Side-chain swaps in a nanobody against an Xcc1710-like domain

A phenylalanine on one of the target's helices is the landmark of this site, with side chains from all three of the nanobody's CDR loops gathered around it. The target is an Xcc1710-like domain-containing protein from Pseudomonadota, and the sequence used may be just one domain of it. All structures and binding effects here are computed predictions, and none has been measured.

Target sequence: MKIDLDTTPDDHYRIDAYQGGLISINGEHYTSSLIISPGKVIPDWPPSVFTDLASQHIEQIIQLKPEIIILGTGQQLYFPAPELIARIFEFEIGFEVMDTGAACRCYNLLASDKRNVAAGLIMIQP

Starting nanobody: QVQLVESGGGLVQAEGSLRLSCLVSGDRYNFQAMGWYRQAPGKQREFVARIIMDVLPQYADSVRGRFTISKDNSKKTLYLQMGSLQPEDTAVYYCRLLGLFSYWGQGTQVTVSS

Predicted starting complex, target first:
Amino acid sequence: MKIDLDTTPDDHYRIDAYQGGLISINGEHYTSSLIISPGKVIPDWPPSVFTDLASQHIEQIIQLKPEIIILGTGQQLYFPAPELIARIFEFEIGFEVMDTGAACRCYNLLASDKRNVAAGLIMIQP
Amino acid sequence: QVQLVESGGGLVQAEGSLRLSCLVSGDRYNFQAMGWYRQAPGKQREFVARIIMDVLPQYADSVRGRFTISKDNSKKTLYLQMGSLQPEDTAVYYCRLLGLFSYWGQGTQVTVSS
Repeated sequence: MKIDLDTTPDDHYRIDAYQGGLISINGEHYTSSLIISPGKVIPDWPPSVFTDLASQHIEQIIQLKPEIIILGTGQQLYFPAPELIARIFEFEIGFEVMDTGAACRCYNLLASDKRNVAAGLIMIQP
Repeated sequence: QVQLVESGGGLVQAEGSLRLSCLVSGDRYNFQAMGWYRQAPGKQREFVARIIMDVLPQYADSVRGRFTISKDNSKKTLYLQMGSLQPEDTAVYYCRLLGLFSYWGQGTQVTVSS
């Protein structure tokens, strides 16, 4: 099932649509996990599934120096071990974990509100 | 809407103990991190302790071994057990919940006399 999101043009990266195996950002299609922020999209983020997630993947998001991190865990919500995310809170960054569909919607809302948000999106399996 | 009410502050002698409480009310209680910060007169607010995902505590070096953070989920209350208190611990202590956004309490005064 394809879920279409807001298609209104904007001056930042926003998610147009998502479905199993695909995330569309500003008209471009991505088929692998990715990091998105208002000013940057980093394709081919290594975690293909939640169990691939490791501390270096979280560090990639932290390096964007966001105020808020959203982690999208794929089709279903999974909670990371607290040790994996502890460093986020050492930088006083806000953090929530959700399934990737919810993460896409939440990212768009925060980015539209001009927040410095970054989302690590583990791809929804086809 | 989330509201935080701190309590348990007061005047205590050096080497004494206090237990601070932070009652969380509103439409959300579970946050990825919850914790305590403090601000002494003329200083910046500083981190004291936090608990991550209900299970992992972290402490500032200055309080490690003397303070213990905990939660009682049935009472929706975050606690800070402060032991071996010193005059340097004198500050206003603030409860903080950290998810997508931060929520702060109004603070409770702790004064440690020598």

Numbering is sequential along each chain and follows no antibody scheme. At the start, binder Q32, A33, R50, I52 and L98 surround that phenylalanine, target F89. CDR2 covers a mostly nonpolar patch formed by target F79, P82, I85 and A86, while CDR3 makes a backbone hydrogen bond to the target strand at F95. Target E92 pairs with binder R50 and R96, and target E96 with binder R28. Each mutant is made from the current lead, the best design so far, and compared with it.

I52L, in CDR2, is predicted to be neutral. Isoleucine touches target P82, I85, A86 and F89, whereas leucine, which branches farther from the backbone, keeps only A86 and F89. Binder Q32 picks up a hydrogen bond to target E96, which may offset the lost packing. The starting design remains the current lead.

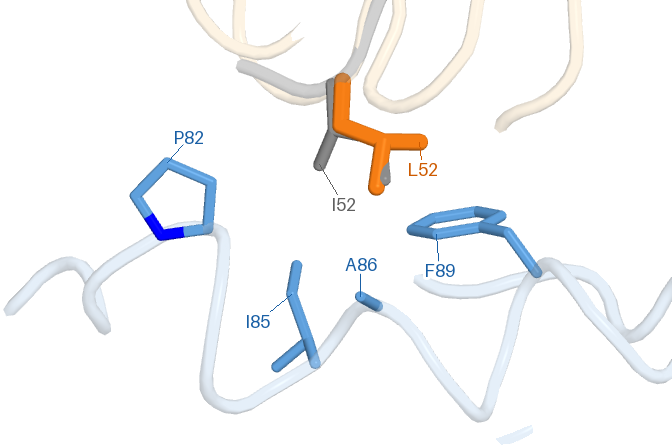
I52L beside target P82, I85, A86 and F89, with the old side chain in gray, the new one in orange and target residues in blue. Each close-up shows one of several predicted models, with close polar atoms joined by dashes; the text goes by what most predictions agree on, which may be fewer bonds.

R50E, also in CDR2, ranks far worse. The arginine lies against target F89, hydrogen bonds to its backbone and forms a salt bridge with target E92. The mutant cannot be placed on the target with confidence, so there are no new contacts to read. Plausibly, glutamate both forfeits arginine's reach and repels the nearby acids.

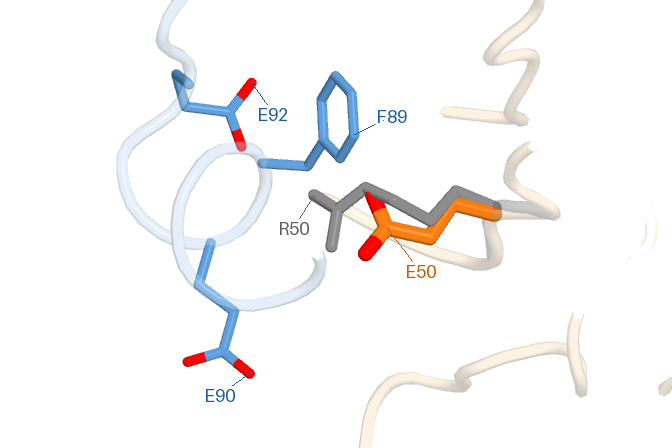
R50E, with the mutant laid onto the earlier design's pose, near target F89, E90 and E92.

I52V is expected to help. Valine keeps isoleucine's branching next to the backbone and still meets target P82, I85 and A86, but it is a carbon shorter and no longer touches F89. A compact side chain may let CDR2 settle more comfortably on the helix. This mutant becomes the current lead.

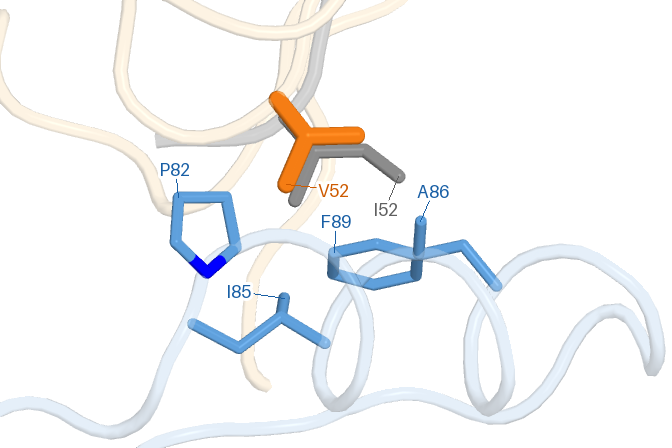
I52V with target P82, I85, A86 and F89.

In CDR3, L98Q is predicted to be beneficial. Both side chains rest against target F89, so the contacts do not explain the gain. One possibility is that glutamine covers the ring while offering a friendlier tip to water. Q98 is carried forward along with V52.

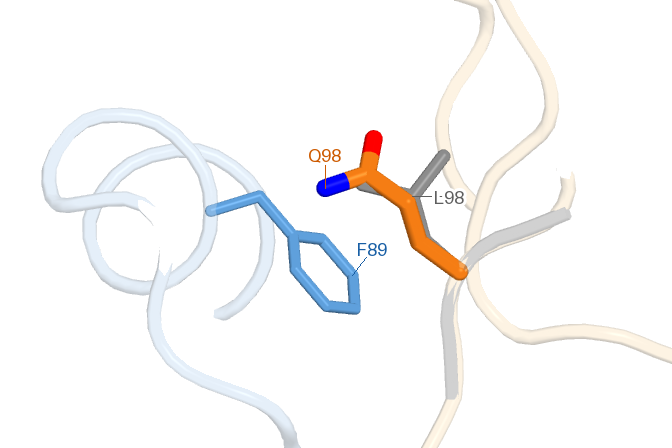
L98Q next to target F89.

The CDR2 swap M53W ranks worse. Methionine lies on target F79, P82 and I85, and tryptophan adds P80 and V97. Other contacts appear too, including hydrogen bonds from binder Q32 to target E96 and from binder R50 to the target F89 backbone. However, binder L100 loses the backbone hydrogen bond that it makes to target F95 in the current lead. The rigid ring may shift the nanobody enough to spoil that pairing.

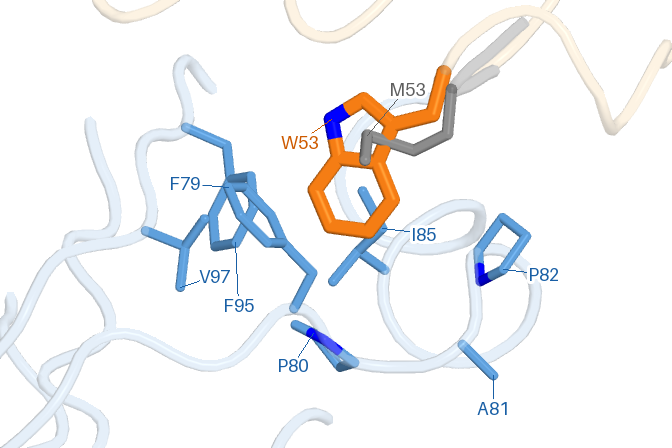
M53W among target F79, P80, A81, P82, I85, F95 and V97.

L56V, farther along CDR2, is expected to hurt. Valine touches target P82 and E83 just as leucine does, and binder Q58 gains a hydrogen bond to the target A86 backbone, but binder V52 comes away from P82. Leucine's extra length perhaps holds the loop at a spacing that suits its neighbors.

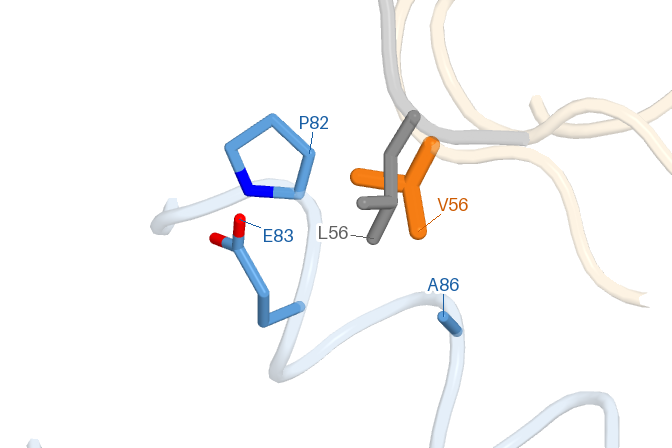
L56V against target P82, E83 and A86.

In CDR1, R28T leaves the ranking about the same. The salt bridge to target E96 goes, and threonine finds no lasting partner, while binder Q32 forms a hydrogen bond with that glutamate. The bridge therefore looks replaceable, as ion pairs that compete with water often are. The current lead keeps R28.

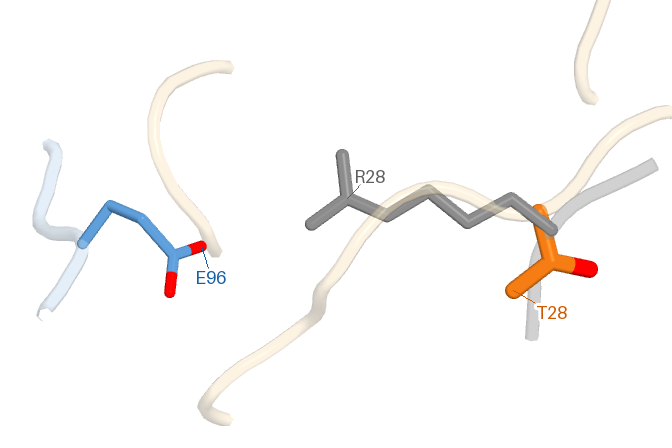
R28T and target E96.

A33T, another CDR1 swap, is predicted to be strongly deleterious. Threonine meets target F89 as alanine does, but binder Q32 loses that ring and binder L100 loses its backbone bond to target F95. New F89 contacts from binder R50 and V52 do not make up for it. The likely reading is that there is room here for a methyl group and little more.

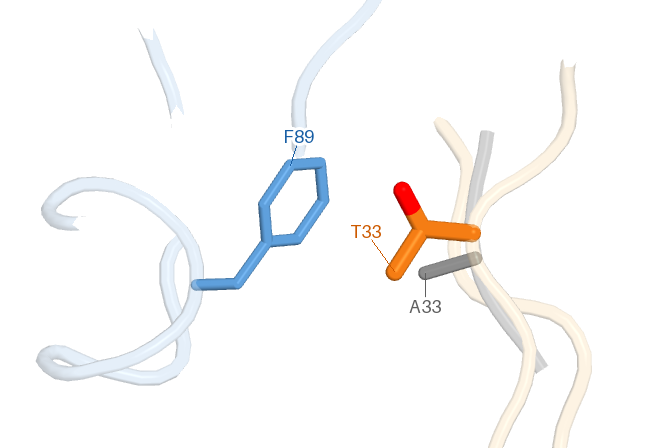
A33T facing target F89.

With Q58M, in CDR2, the design ranks worse. Glutamine hydrogen bonds to target E90, while methionine only leans on E90 and A86. At target E96, the salt bridge from binder R28 gives way to a hydrogen bond from binder Q32. A carboxylate such as E90 is probably better served by a hydrogen bond donor than by a greasy neighbor.

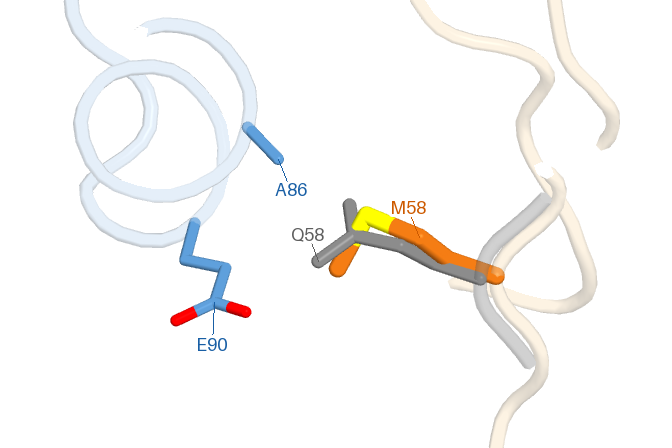
Q58M near target A86 and E90.

Back in CDR1, Q32Y is predicted to be beneficial. Glutamine touches target F89 and F95, and tyrosine extends that to F79, I85, E96 and V97 while also hydrogen bonding to E96. Binder L100 gains contact with target I68, and the binder R28 salt bridge is lost. The ring appears to fill a largely nonpolar space between the target's helix and strand. Y32 joins V52 and Q98 in the current lead.

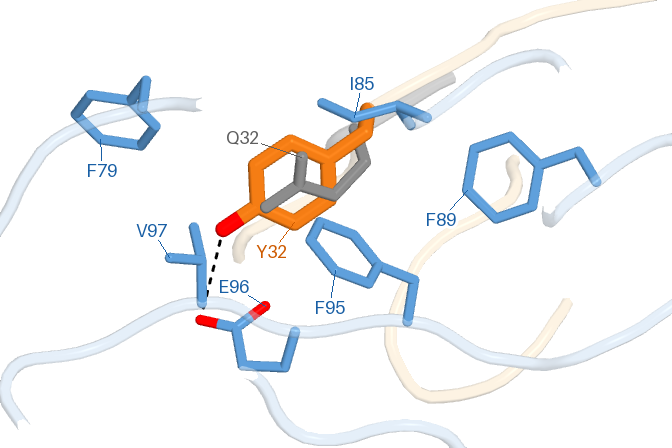
Q32Y among target F79, I85, F89, F95, E96 and V97.

Y32D ranks far worse. All of the tyrosine's contacts vanish, and the nanobody is modelled in a different pose, with the aspartate forming a salt bridge to target R105. A short acid presumably has no place among nonpolar side chains and beside target E96, so the new bridge is best read as a sign of displacement.

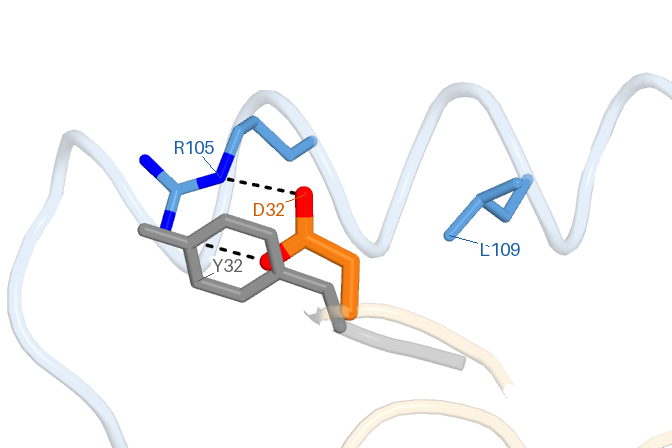
Y32D, with the old binder laid onto the new pose, near target R105 and L109.

V52W is expected to hurt badly. Tryptophan keeps target P82 and A86 and reaches F89, but gives up I85. Binder M53 also loses I85, binder R50 leaves F89, and the binder's framework residue Y37 loses its hydrogen bond to target E92. Since valine ranks above isoleucine and leucine about level with it, the inference is that bulk here pries the surrounding interface apart.

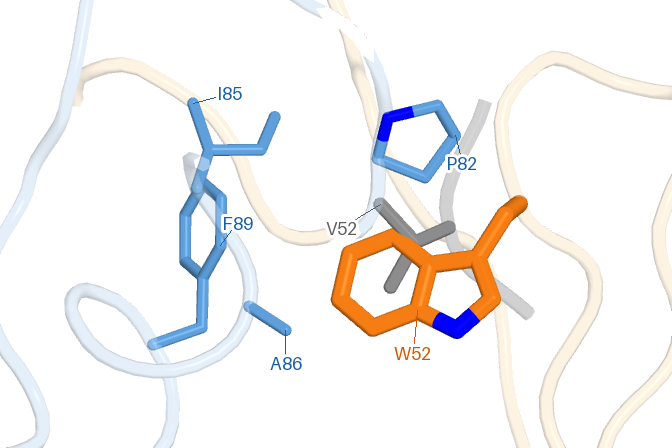
V52W with target P82, I85, A86 and F89.

Y32K is predicted to be deleterious. Lysine still touches target F89 and F95 and forms a salt bridge with E96, but it misses F79, I85 and V97. Binder L100 loses both target I68 and its backbone bond to F95, although binder R50 regains its bridge to target E92. Charge pairing seems a poor trade for the ring's broad packing.

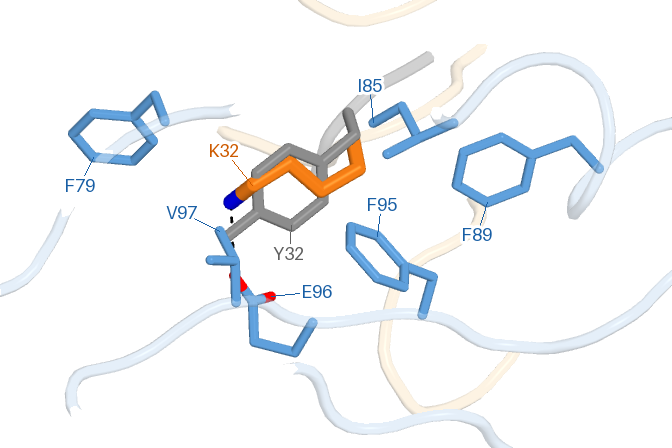
Y32K among target F79, I85, F89, F95, E96 and V97.

With Y32G, the mutant ranks far worse. In place of tyrosine's span from helix to strand, glycine only grazes target F89. Salt bridges return from binder R28 to target E96 and from binder R50 to target E92, but they apparently cannot pay for the space left empty.

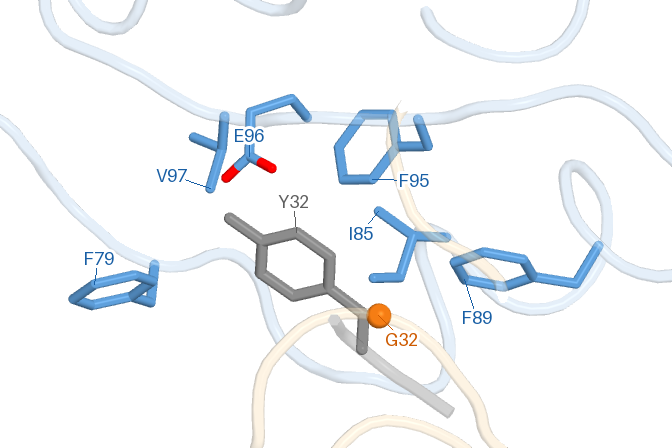
Y32G with target F79, I85, F89, F95, E96 and V97.

The CDR3 swap R96Q is expected to hurt. Arginine forms a salt bridge with target E92, and glutamine makes no consistent contact with the target. Binder R45 takes up a bridge to E92, yet binder Y37 loses its hydrogen bond there, binder Y32 slips off target I85 and binder L100 off target I68. This suggests that the R96 ion pair helps position the wider interface.

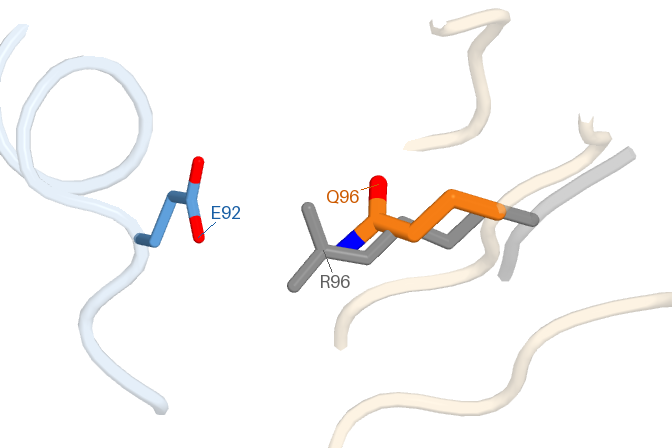
R96Q and target E92.

R50I is predicted to be strongly deleterious. In the current lead the arginine's only steady contact is with target F89, which isoleucine touches too, so the differences lie elsewhere. Binder Y37 moves its hydrogen bond from target E92 to the F89 backbone, binder F47 meets target E90, and binder Y32 loses target F79 and I85. Taken with R50E, this hints that a long, positive side chain helps seat the nanobody beside the target's acids.

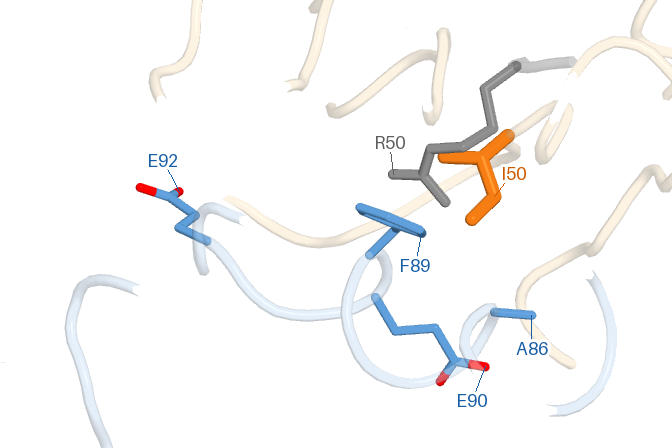
R50I near target A86, F89, E90 and E92.

Y32W is predicted to be neutral. Tryptophan touches the same target residues as tyrosine and also hydrogen bonds to E96, while binder M53 loses target F79. Either large aromatic with a hydrogen bond donor seems to suit this space, and the current lead keeps Y32.

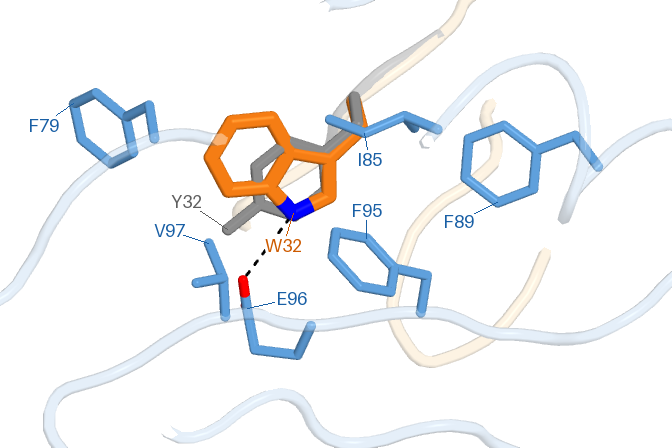
Y32W among target F79, I85, F89, F95, E96 and V97.

The best design overall carries Q32Y, I52V and L98Q. It ranks far better than the start, and its interface is predicted with confidence.

Final nanobody: QVQLVESGGGLVQAEGSLRLSCLVSGDRYNFYAMGWYRQAPGKQREFVARIVMDVLPQYADSVRGRFTISKDNSKKTLYLQMGSLQPEDTAVYYCRLQGLFSYWGQGTQVTVSS

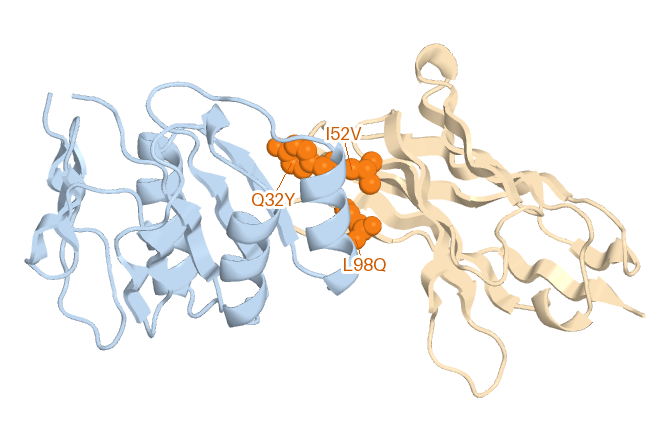
The whole final complex, with the target in pale blue, the binder in pale orange and the side chains that differ from the start as orange spheres.

Against this target, the predictions favor a large aromatic at binder position 32, tyrosine or tryptophan, that spans target F79, I85, F89, F95 and V97 and hydrogen bonds to E96. Around it they favor closely sized binder side chains: alanine at 33 and glutamine at 98 against target F89, with valine at 52, methionine at 53 and leucine at 56 around target P82. Along the acidic edge formed by target E90 and E92, they prefer binder arginines at 50 and 96 and a hydrogen-bonding glutamine at 58, whereas the arginine at 28 looks optional.

They disfavor extra bulk at binder positions 33, 52 and 53, a shorter side chain at 56, a charged residue or glycine at 32, and an acid or branched hydrophobe at 50. Added contacts alone are a poor guide to predicted binding, especially when they come at the cost of the backbone pairing between binder L100 and target F95 or the hydrogen bond from binder Y37 to target E92.